# Side-chain substitutions in a minibinder against a TusE/DsrC/DsvC family protein

The target was a TusE/DsrC/DsvC family sulfur relay protein from Polaribacter.

Target sequence: MIKIINQTKIHVNEEGYLTDFEEWNVRIGEYIAREHDIILTLSHWDIISWIQEQFKAKKSLSLRGIRRSGITSIKELYNLFPGGPLKISAKIAGVPKPTNCI

Starting binder sequence: GSEELEYRLEGSIAAIRIRGDRARIFFIFYKDGELVAVAWVVVKKKHIPKAVEIAEKLESKKKNLSEKEIEELAKEIVEKIKKELKNQ

Predicted complex (target, then binder):
């Protein structure tokens, strides 16, 4: 599917996740965050950047991995990305949906 | 836990999150009050001054950049830091 963000065409799946990470930029991340009523702060970017690093390293995304990284606490993660912290943070970061959250 | 530093550079704000012997450095660019680019790199804590110096040098060479040119500069800064520091 094609979605238009800031006059740029991007490819997303049926759930709104990017299918081509190379299309991601900061404005796309902010747009998706706004769809979830999230204003991105430095604490959000800390997590988003870490998620993208895991993706580029071909590592899976998990709550355990986030906790072990020391990048944030699980409580803070839920506060920063309410309603589905792993799903929403991955979507904003432009990486695939976490498979073990379904 | 973590230590936070912030430096205002020629064209960006360098926001630094230090954890142990490593630091995640964000270079944050605004144009006309709007966020245009966020780029980041992970370096050893001891290399923070050098990373900031590299960014400042590259930022000082360019004036009146478009949003697209700012995005390219942000990528160039990260690439140069990685190349010169090689995660050392």
């Amino acid at each position: 599917m094609i979605k238009i963000i800031n006059q740029t065409k991007i490819h997303v799946n049926e759930e709104g996740y990017l299918t081509d990470f190379e299309e991601w930029n900061v404005r796309i991340g902010e747009y998706i965050a706004r769809e979830h009523d999230i204003i991105l702060t430095l604490s959000h970017w800390d997590i988003i950047s870490w998620i993208q690093e895991q993706f580029k390293a071909k590592k899976s995304l998990s709550l355990r991995g986030i906790r072990r990284s020391g990048i944030t606490s699980i409580k803070e993660l839920y506060n920063l990305f309410p309603g589905g912290p792993l799903k929403i943070s991955a979507k904003i970061a432009g990486v695939p949906k976490p498979t073990n959250c379904i | 836990g973590s230590e936070e530093l912030e430096y205002r550079l020629e064209g960006s704000i360098a926001a630094i999150r230090i954890r142990g012997d490593r630091a995640r450095i964000f270079f944050i660019f605004y144009k006309d009050g709007e966020l245009v680019a966020v780029a980041w790199v992970v370096v050893k804590k001891k290399h923070i001054p050098k990373a900031v110096e590299i960014a400042e040098k590259l930022e000082s060479k360019k004036k009146n950049l478009s949003e697209k040119e700012i995005e390219e500069l942000a990528k160039e800064i990260v690439e140069k830091i990685k190349k010169e520091l090689k995660n050392q």

All structures and binding effects here are model predictions, and experiments might show otherwise.

## 1. V42->R

Binder V42, on strand 4, only grazed target E53. In the model, V42->R rendered the binder less sticky toward the target. The arginine formed a salt bridge with E53, and binder R19 and R24 gained hydrogen bonds to the target backbone, but binder E71 lost its salt bridge with target R27. That loss may have outweighed the gains.

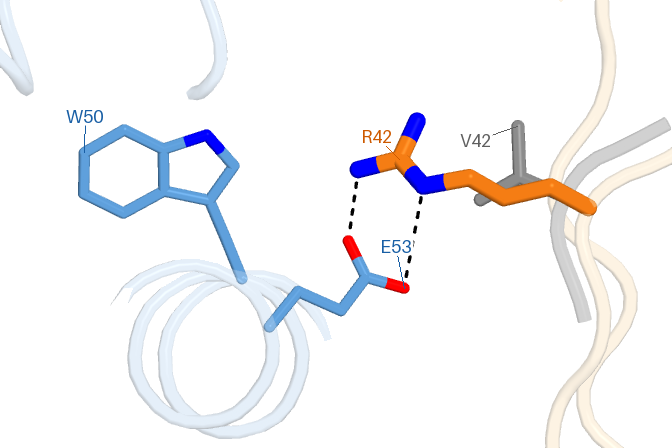
V42->R near target W50 and E53, with the old side chain gray, the new one orange and target residues blue. Here and below, any dashes link polar atoms that lie close in one sampled model; some don't hold up in repeat predictions, and the text doesn't count them.

## 2. R24->E

Binder R24, on strand 3, formed salt bridges with target D46 and E53 and a hydrogen bond with S49. Predicted affinity after R24->E stood far below that of the baseline, still the starting design. The complex could not be modelled reliably, probably because a negative charge now faced two acidic residues.

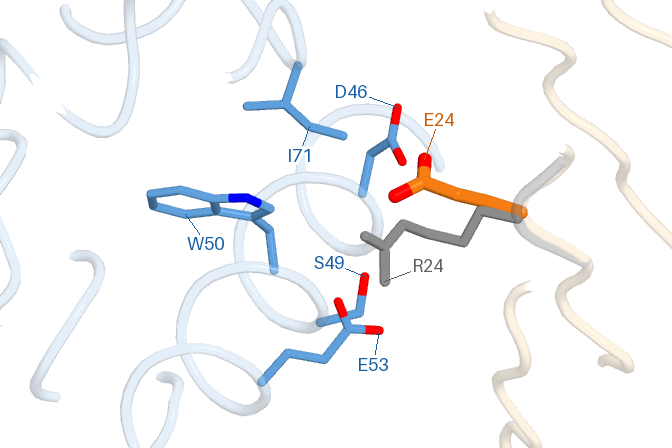
R24->E laid onto the earlier design's pose, with target D46, S49, W50, E53 and I71.

## 3. V36->I

Binder V36, on strand 4, brushed target V26 and R27. The predicted effect of V36->I was a hold neither tighter nor looser, and the baseline stayed. Isoleucine made the same glancing contacts, so its extra carbon apparently found little to do.

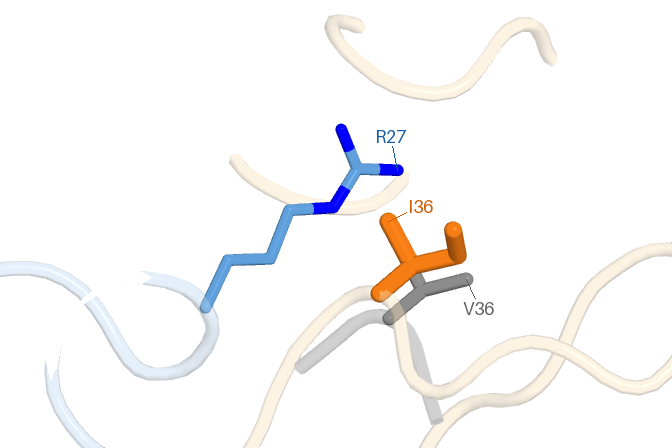
V36->I beside target R27.

## 4. R17->A

Binder R17, on strand 2, lay against target L42 and formed a salt bridge with D46. For the R17->A variant, predicted binding deteriorated. Its placement was uncertain, but a methyl group would be expected to supply neither arginine's reach nor its charge.

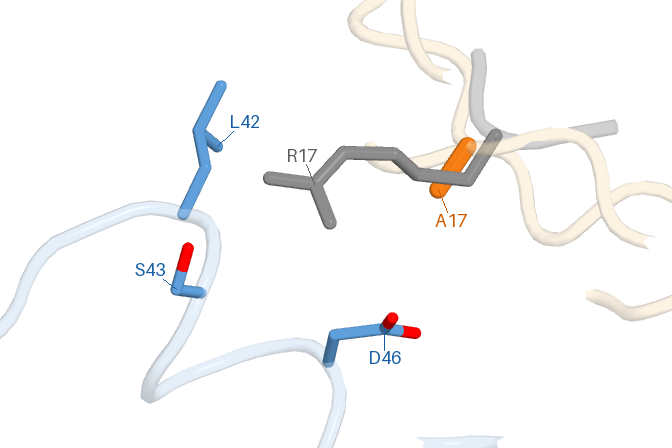
R17->A with target L42, S43 and D46.

## 5. R17->Q

The same binder arginine, in contact with target L42 and D46, became glutamine. By prediction, R17->Q rendered the binder much less sticky, and no dependable binding mode emerged. A neutral amide apparently could not replace the ion pair, though the contacts did not explain why it fared worse than alanine.

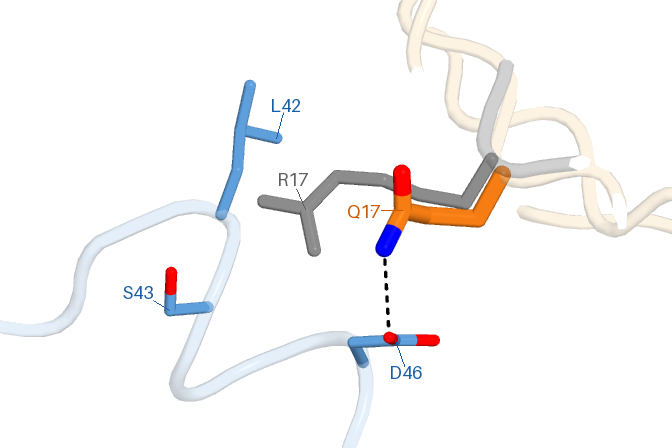
R17->Q with target L42, S43 and D46.

## 6. V38->F

Binder V38, on strand 4, nestled against target V26 and W45. Computed affinity after V38->F fell below the baseline's. The model could not place this candidate with confidence, perhaps because the ring was too bulky for a space that suited valine.

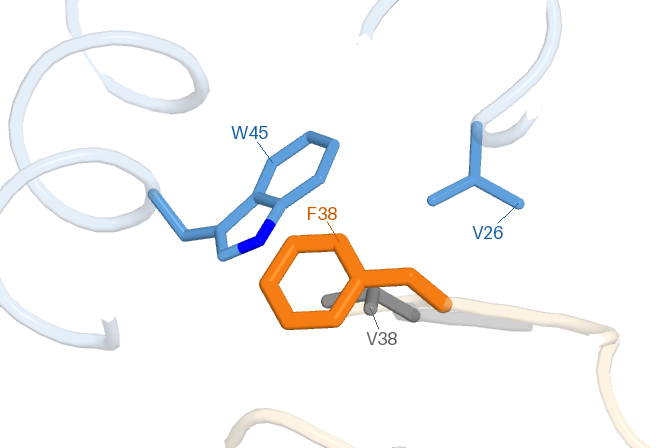
V38->F with target V26 and W45.

## 7. R19->I

Binder R19, on strand 2, formed a salt bridge with target D46, rested against loop residue I71 and hydrogen-bonded to its backbone. The modelled effect of R19->I was a looser hold. The resulting arrangement was uncertain, and isoleucine presumably could not stand in for either polar interaction.

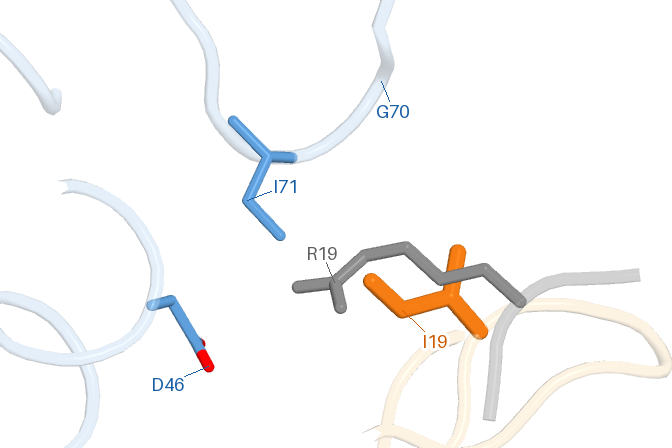
R19->I with target D46, G70 and I71.

## 8. R24->Y

Tyrosine replaced binder R24, the partner of target D46, S49 and E53. For the R24->Y variant, predicted binding deteriorated sharply, and its docking was unresolved. Tyrosine can donate a hydrogen bond, but a rigid, neutral ring seemed a poor match for this acidic patch.

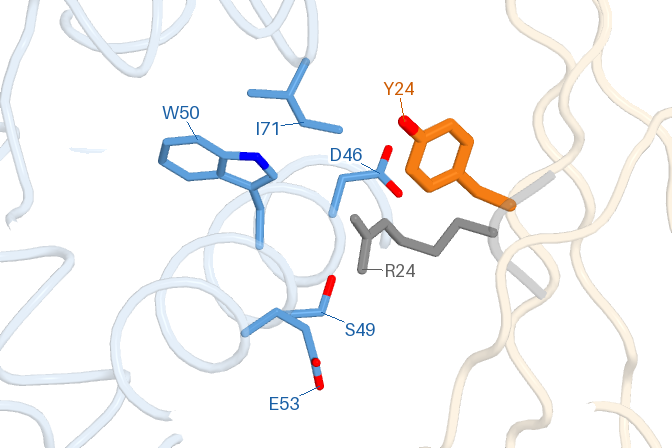
R24->Y with target D46, S49, W50, E53 and I71.

## 9. E67->M

Binder E67, on helix 2, formed a salt bridge with target R27. In the model, E67->M rendered the binder stickier, and this candidate became the baseline. Methionine made no lasting target contact, while the backbone of binder V36 gained a hydrogen bond to R27. The target arginine may have shifted, but the contacts did not clearly explain the improvement.

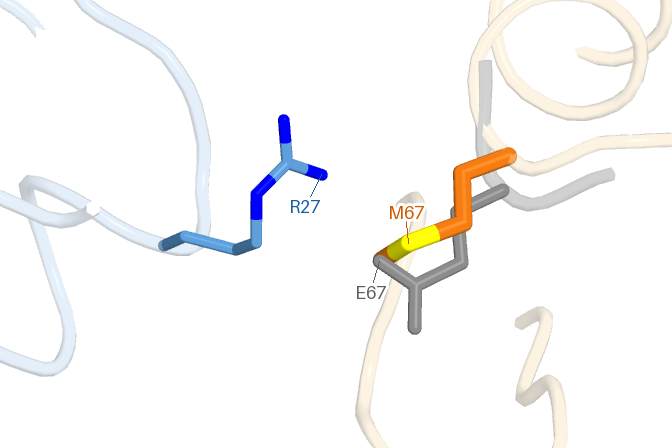
E67->M beside target R27.

## 10. R19->M

In the new baseline, binder R19 paired with target D46, lay against I71 and hydrogen-bonded to the backbone of G70 and I71. Predicted affinity after R19->M stood far below the baseline's. Methionine held no persistent contact, and binder R17 lost its contacts with target L42 and S43. Length without charge or hydrogen-bond donors seemed insufficient to anchor this region.

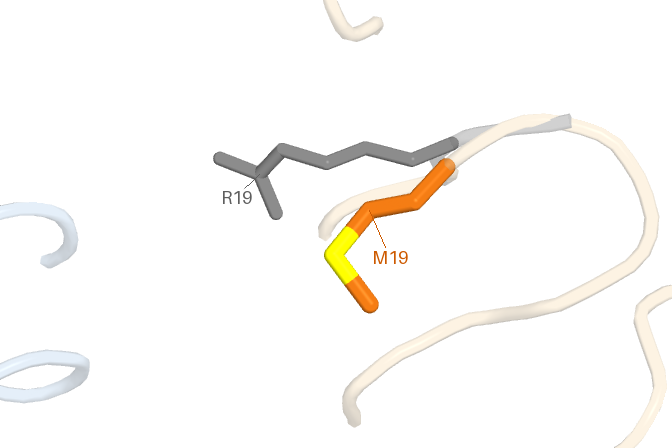
R19->M with the old binder laid onto the new pose, where no target residue is close enough to be drawn.

## 11. F26->E

Binder F26, on strand 3, lay across target L42, W45, D46 and S49, all in one helix. The predicted effect of F26->E was a much looser hold. No reliable complex was obtained, probably because glutamate removed a broad packing surface and brought negative charge close to D46.

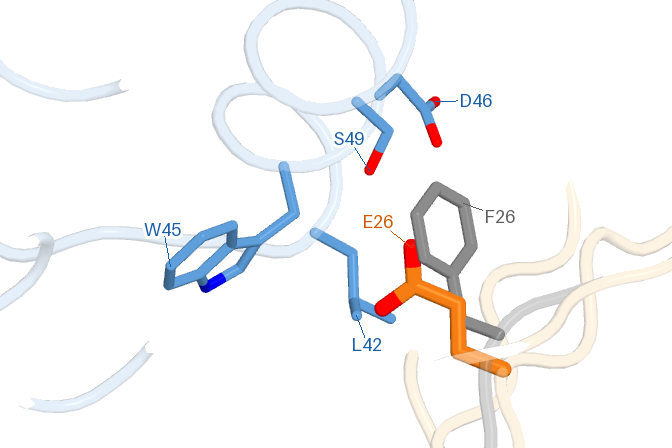
F26->E with target L42, W45, D46 and S49.

## 12. V38->T

Threonine replaced binder V38, which sat against target V26 and W45. For the V38->T variant, computed binding deteriorated severely, and its position on the target was uncertain. Threonine nearly matches valine in shape, so the likely cost was a hydroxyl in nonpolar surroundings. With the phenylalanine result, this suggested that both size and polarity mattered.

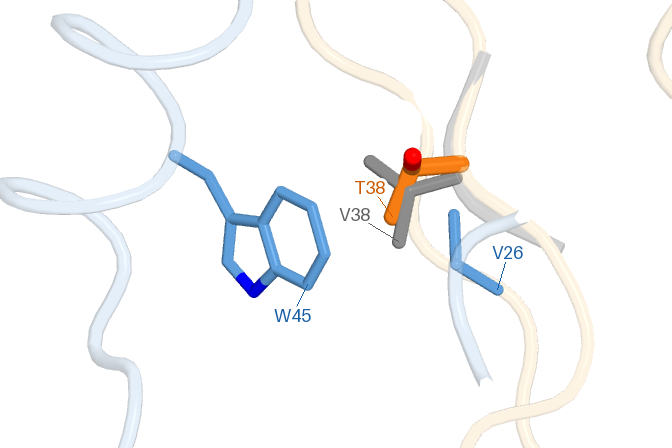
V38->T with target V26 and W45.

## 13. I28->F

Binder I28, on strand 3, had no consistent contact with the target. By prediction, I28->F rendered the binder stickier, and the substitution joined M67 in the baseline. The ring settled against target L42 and W45, probably covering hydrophobic surface beyond isoleucine's reach.

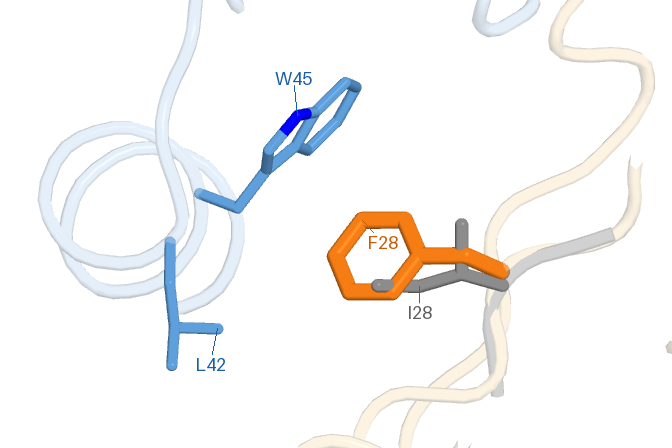
I28->F with target L42 and W45.

## 14. R24->L

Binder R24, still paired with target D46 and E53 and hydrogen-bonded to S49, became leucine. Modelled affinity after R24->L stood below the baseline's. Leucine merely skimmed D46 and retained none of the polar interactions. All the replacements at this position pointed to a preference for positive charge.

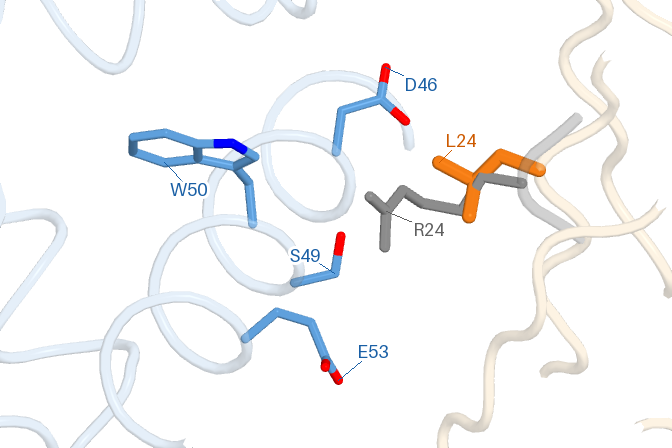
R24->L with target D46, S49, W50 and E53.

## 15. F26->Y

Tyrosine replaced binder F26, whose ring covered target L42, W45, D46 and S49. The predicted effect of F26->Y was a tighter hold, and the substitution was carried forward. Tyrosine kept the packing against L42, W45 and D46, and added hydrogen bonds to the D46 and S49 side chains and the W45 and D46 backbone. These apparently outweighed the loss of binder R24's salt bridge with D46.

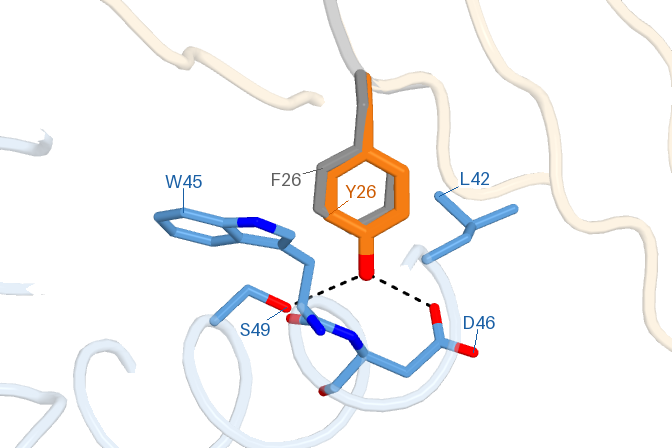
F26->Y with target L42, W45, D46 and S49.

## 16. R19->E

Binder R19, which linked target D46 to the loop at I71, became glutamate. For the R19->E variant, predicted binding deteriorated greatly. Glutamate kept no stable target contact. It was probably repelled by D46 and, like isoleucine and methionine, had no side-chain donor to offer the loop backbone.

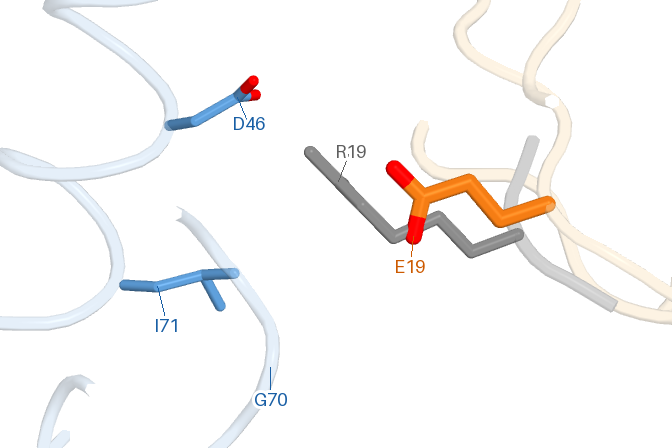
R19->E with target D46, G70 and I71.

## 17. R17->Y

Binder R17 now hydrogen-bonded to target S43 and retained its salt bridge with D46. In the model, R17->Y rendered the binder far less sticky and left its placement in doubt. As with alanine and glutamine, the missing positive charge was a likely cause.

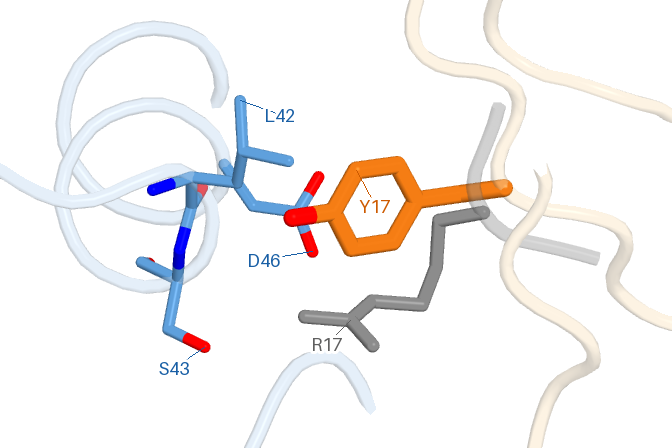
R17->Y with target L42, S43 and D46.

## 18. F28->Y

Binder F28 rested against target L42 and W45. Computed affinity after F28->Y stood far below the baseline's, and no trustworthy structure of the complex emerged. The added hydroxyl may have been crowded or buried without a partner, whereas at binder position 26 it had found polar neighbors.

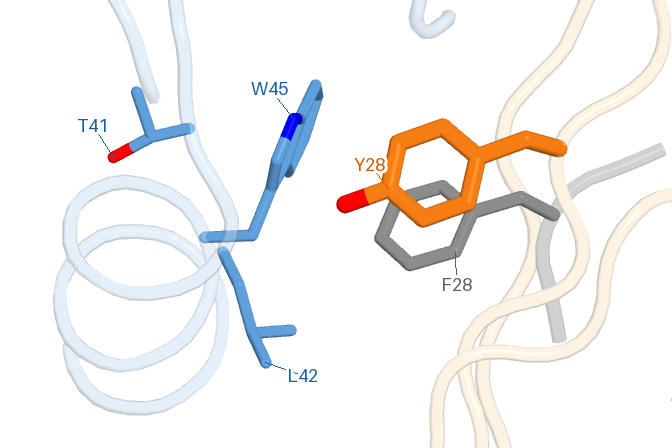
F28->Y with target T41, L42 and W45.

## 19. M67->E

Binder M67, on helix 2, made only slight contact with target R27. The predicted effect of M67->E, a return to the starting residue, was a tighter hold, and the substitution was kept. Glutamate lay against R27 and restored the salt bridge. The opposite substitution had also been favorable earlier, so the preference here may have depended on the intervening changes at binder positions 26 and 28.

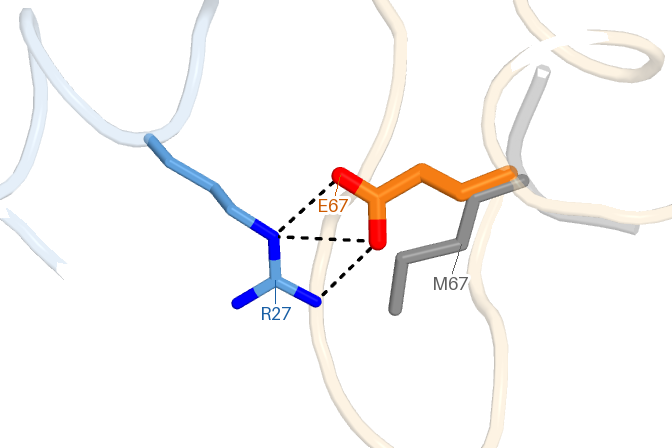
M67->E beside target R27.

## What the predictions favored

The last candidate was the best overall. It differed from the start only by F26->Y and I28->F, and was predicted to bind far better, through a confidently modelled interface.

Final binder sequence: GSEELEYRLEGSIAAIRIRGDRARIYFFFYKDGELVAVAWVVVKKKHIPKAVEIAEKLESKKKNLSEKEIEELAKEIVEKIKKELKNQ

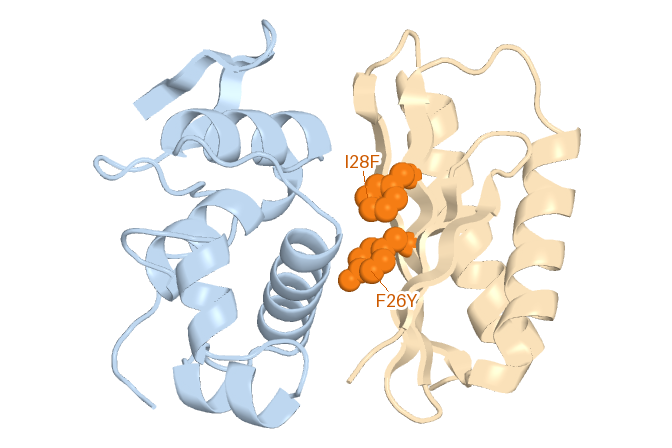
The final complex, with the target pale blue, the binder pale orange and the side chains that differ from the start as orange spheres.

The predictions favored a binder sheet laid against the target helix carrying L42, W45 and D46. Its hydrophobic center preferred phenylalanine at binder position 28, against target L42 and W45, and a small nonpolar valine at 38, against target V26 and W45. Binder position 26 did best with tyrosine, which combined packing with hydrogen bonds around target D46 and S49. Binder L35 and W40 extended the interface but were never varied.

Around that center, the predictions favored arginine at binder positions 17 and 19, facing target D46, and at 24, facing E53, with R19 also donating hydrogen bonds to the G70–I71 loop. Binder E34 and E67 paired with target R27, although the preference at 67 appeared to depend on context.

The model disfavored replacing any of those arginines, placing acidic residues near target D46, adding a hydroxyl at binder position 28 or 38, and putting a large ring at 38. An extra salt bridge, as arginine made at binder position 42, did not by itself ensure stronger predicted binding.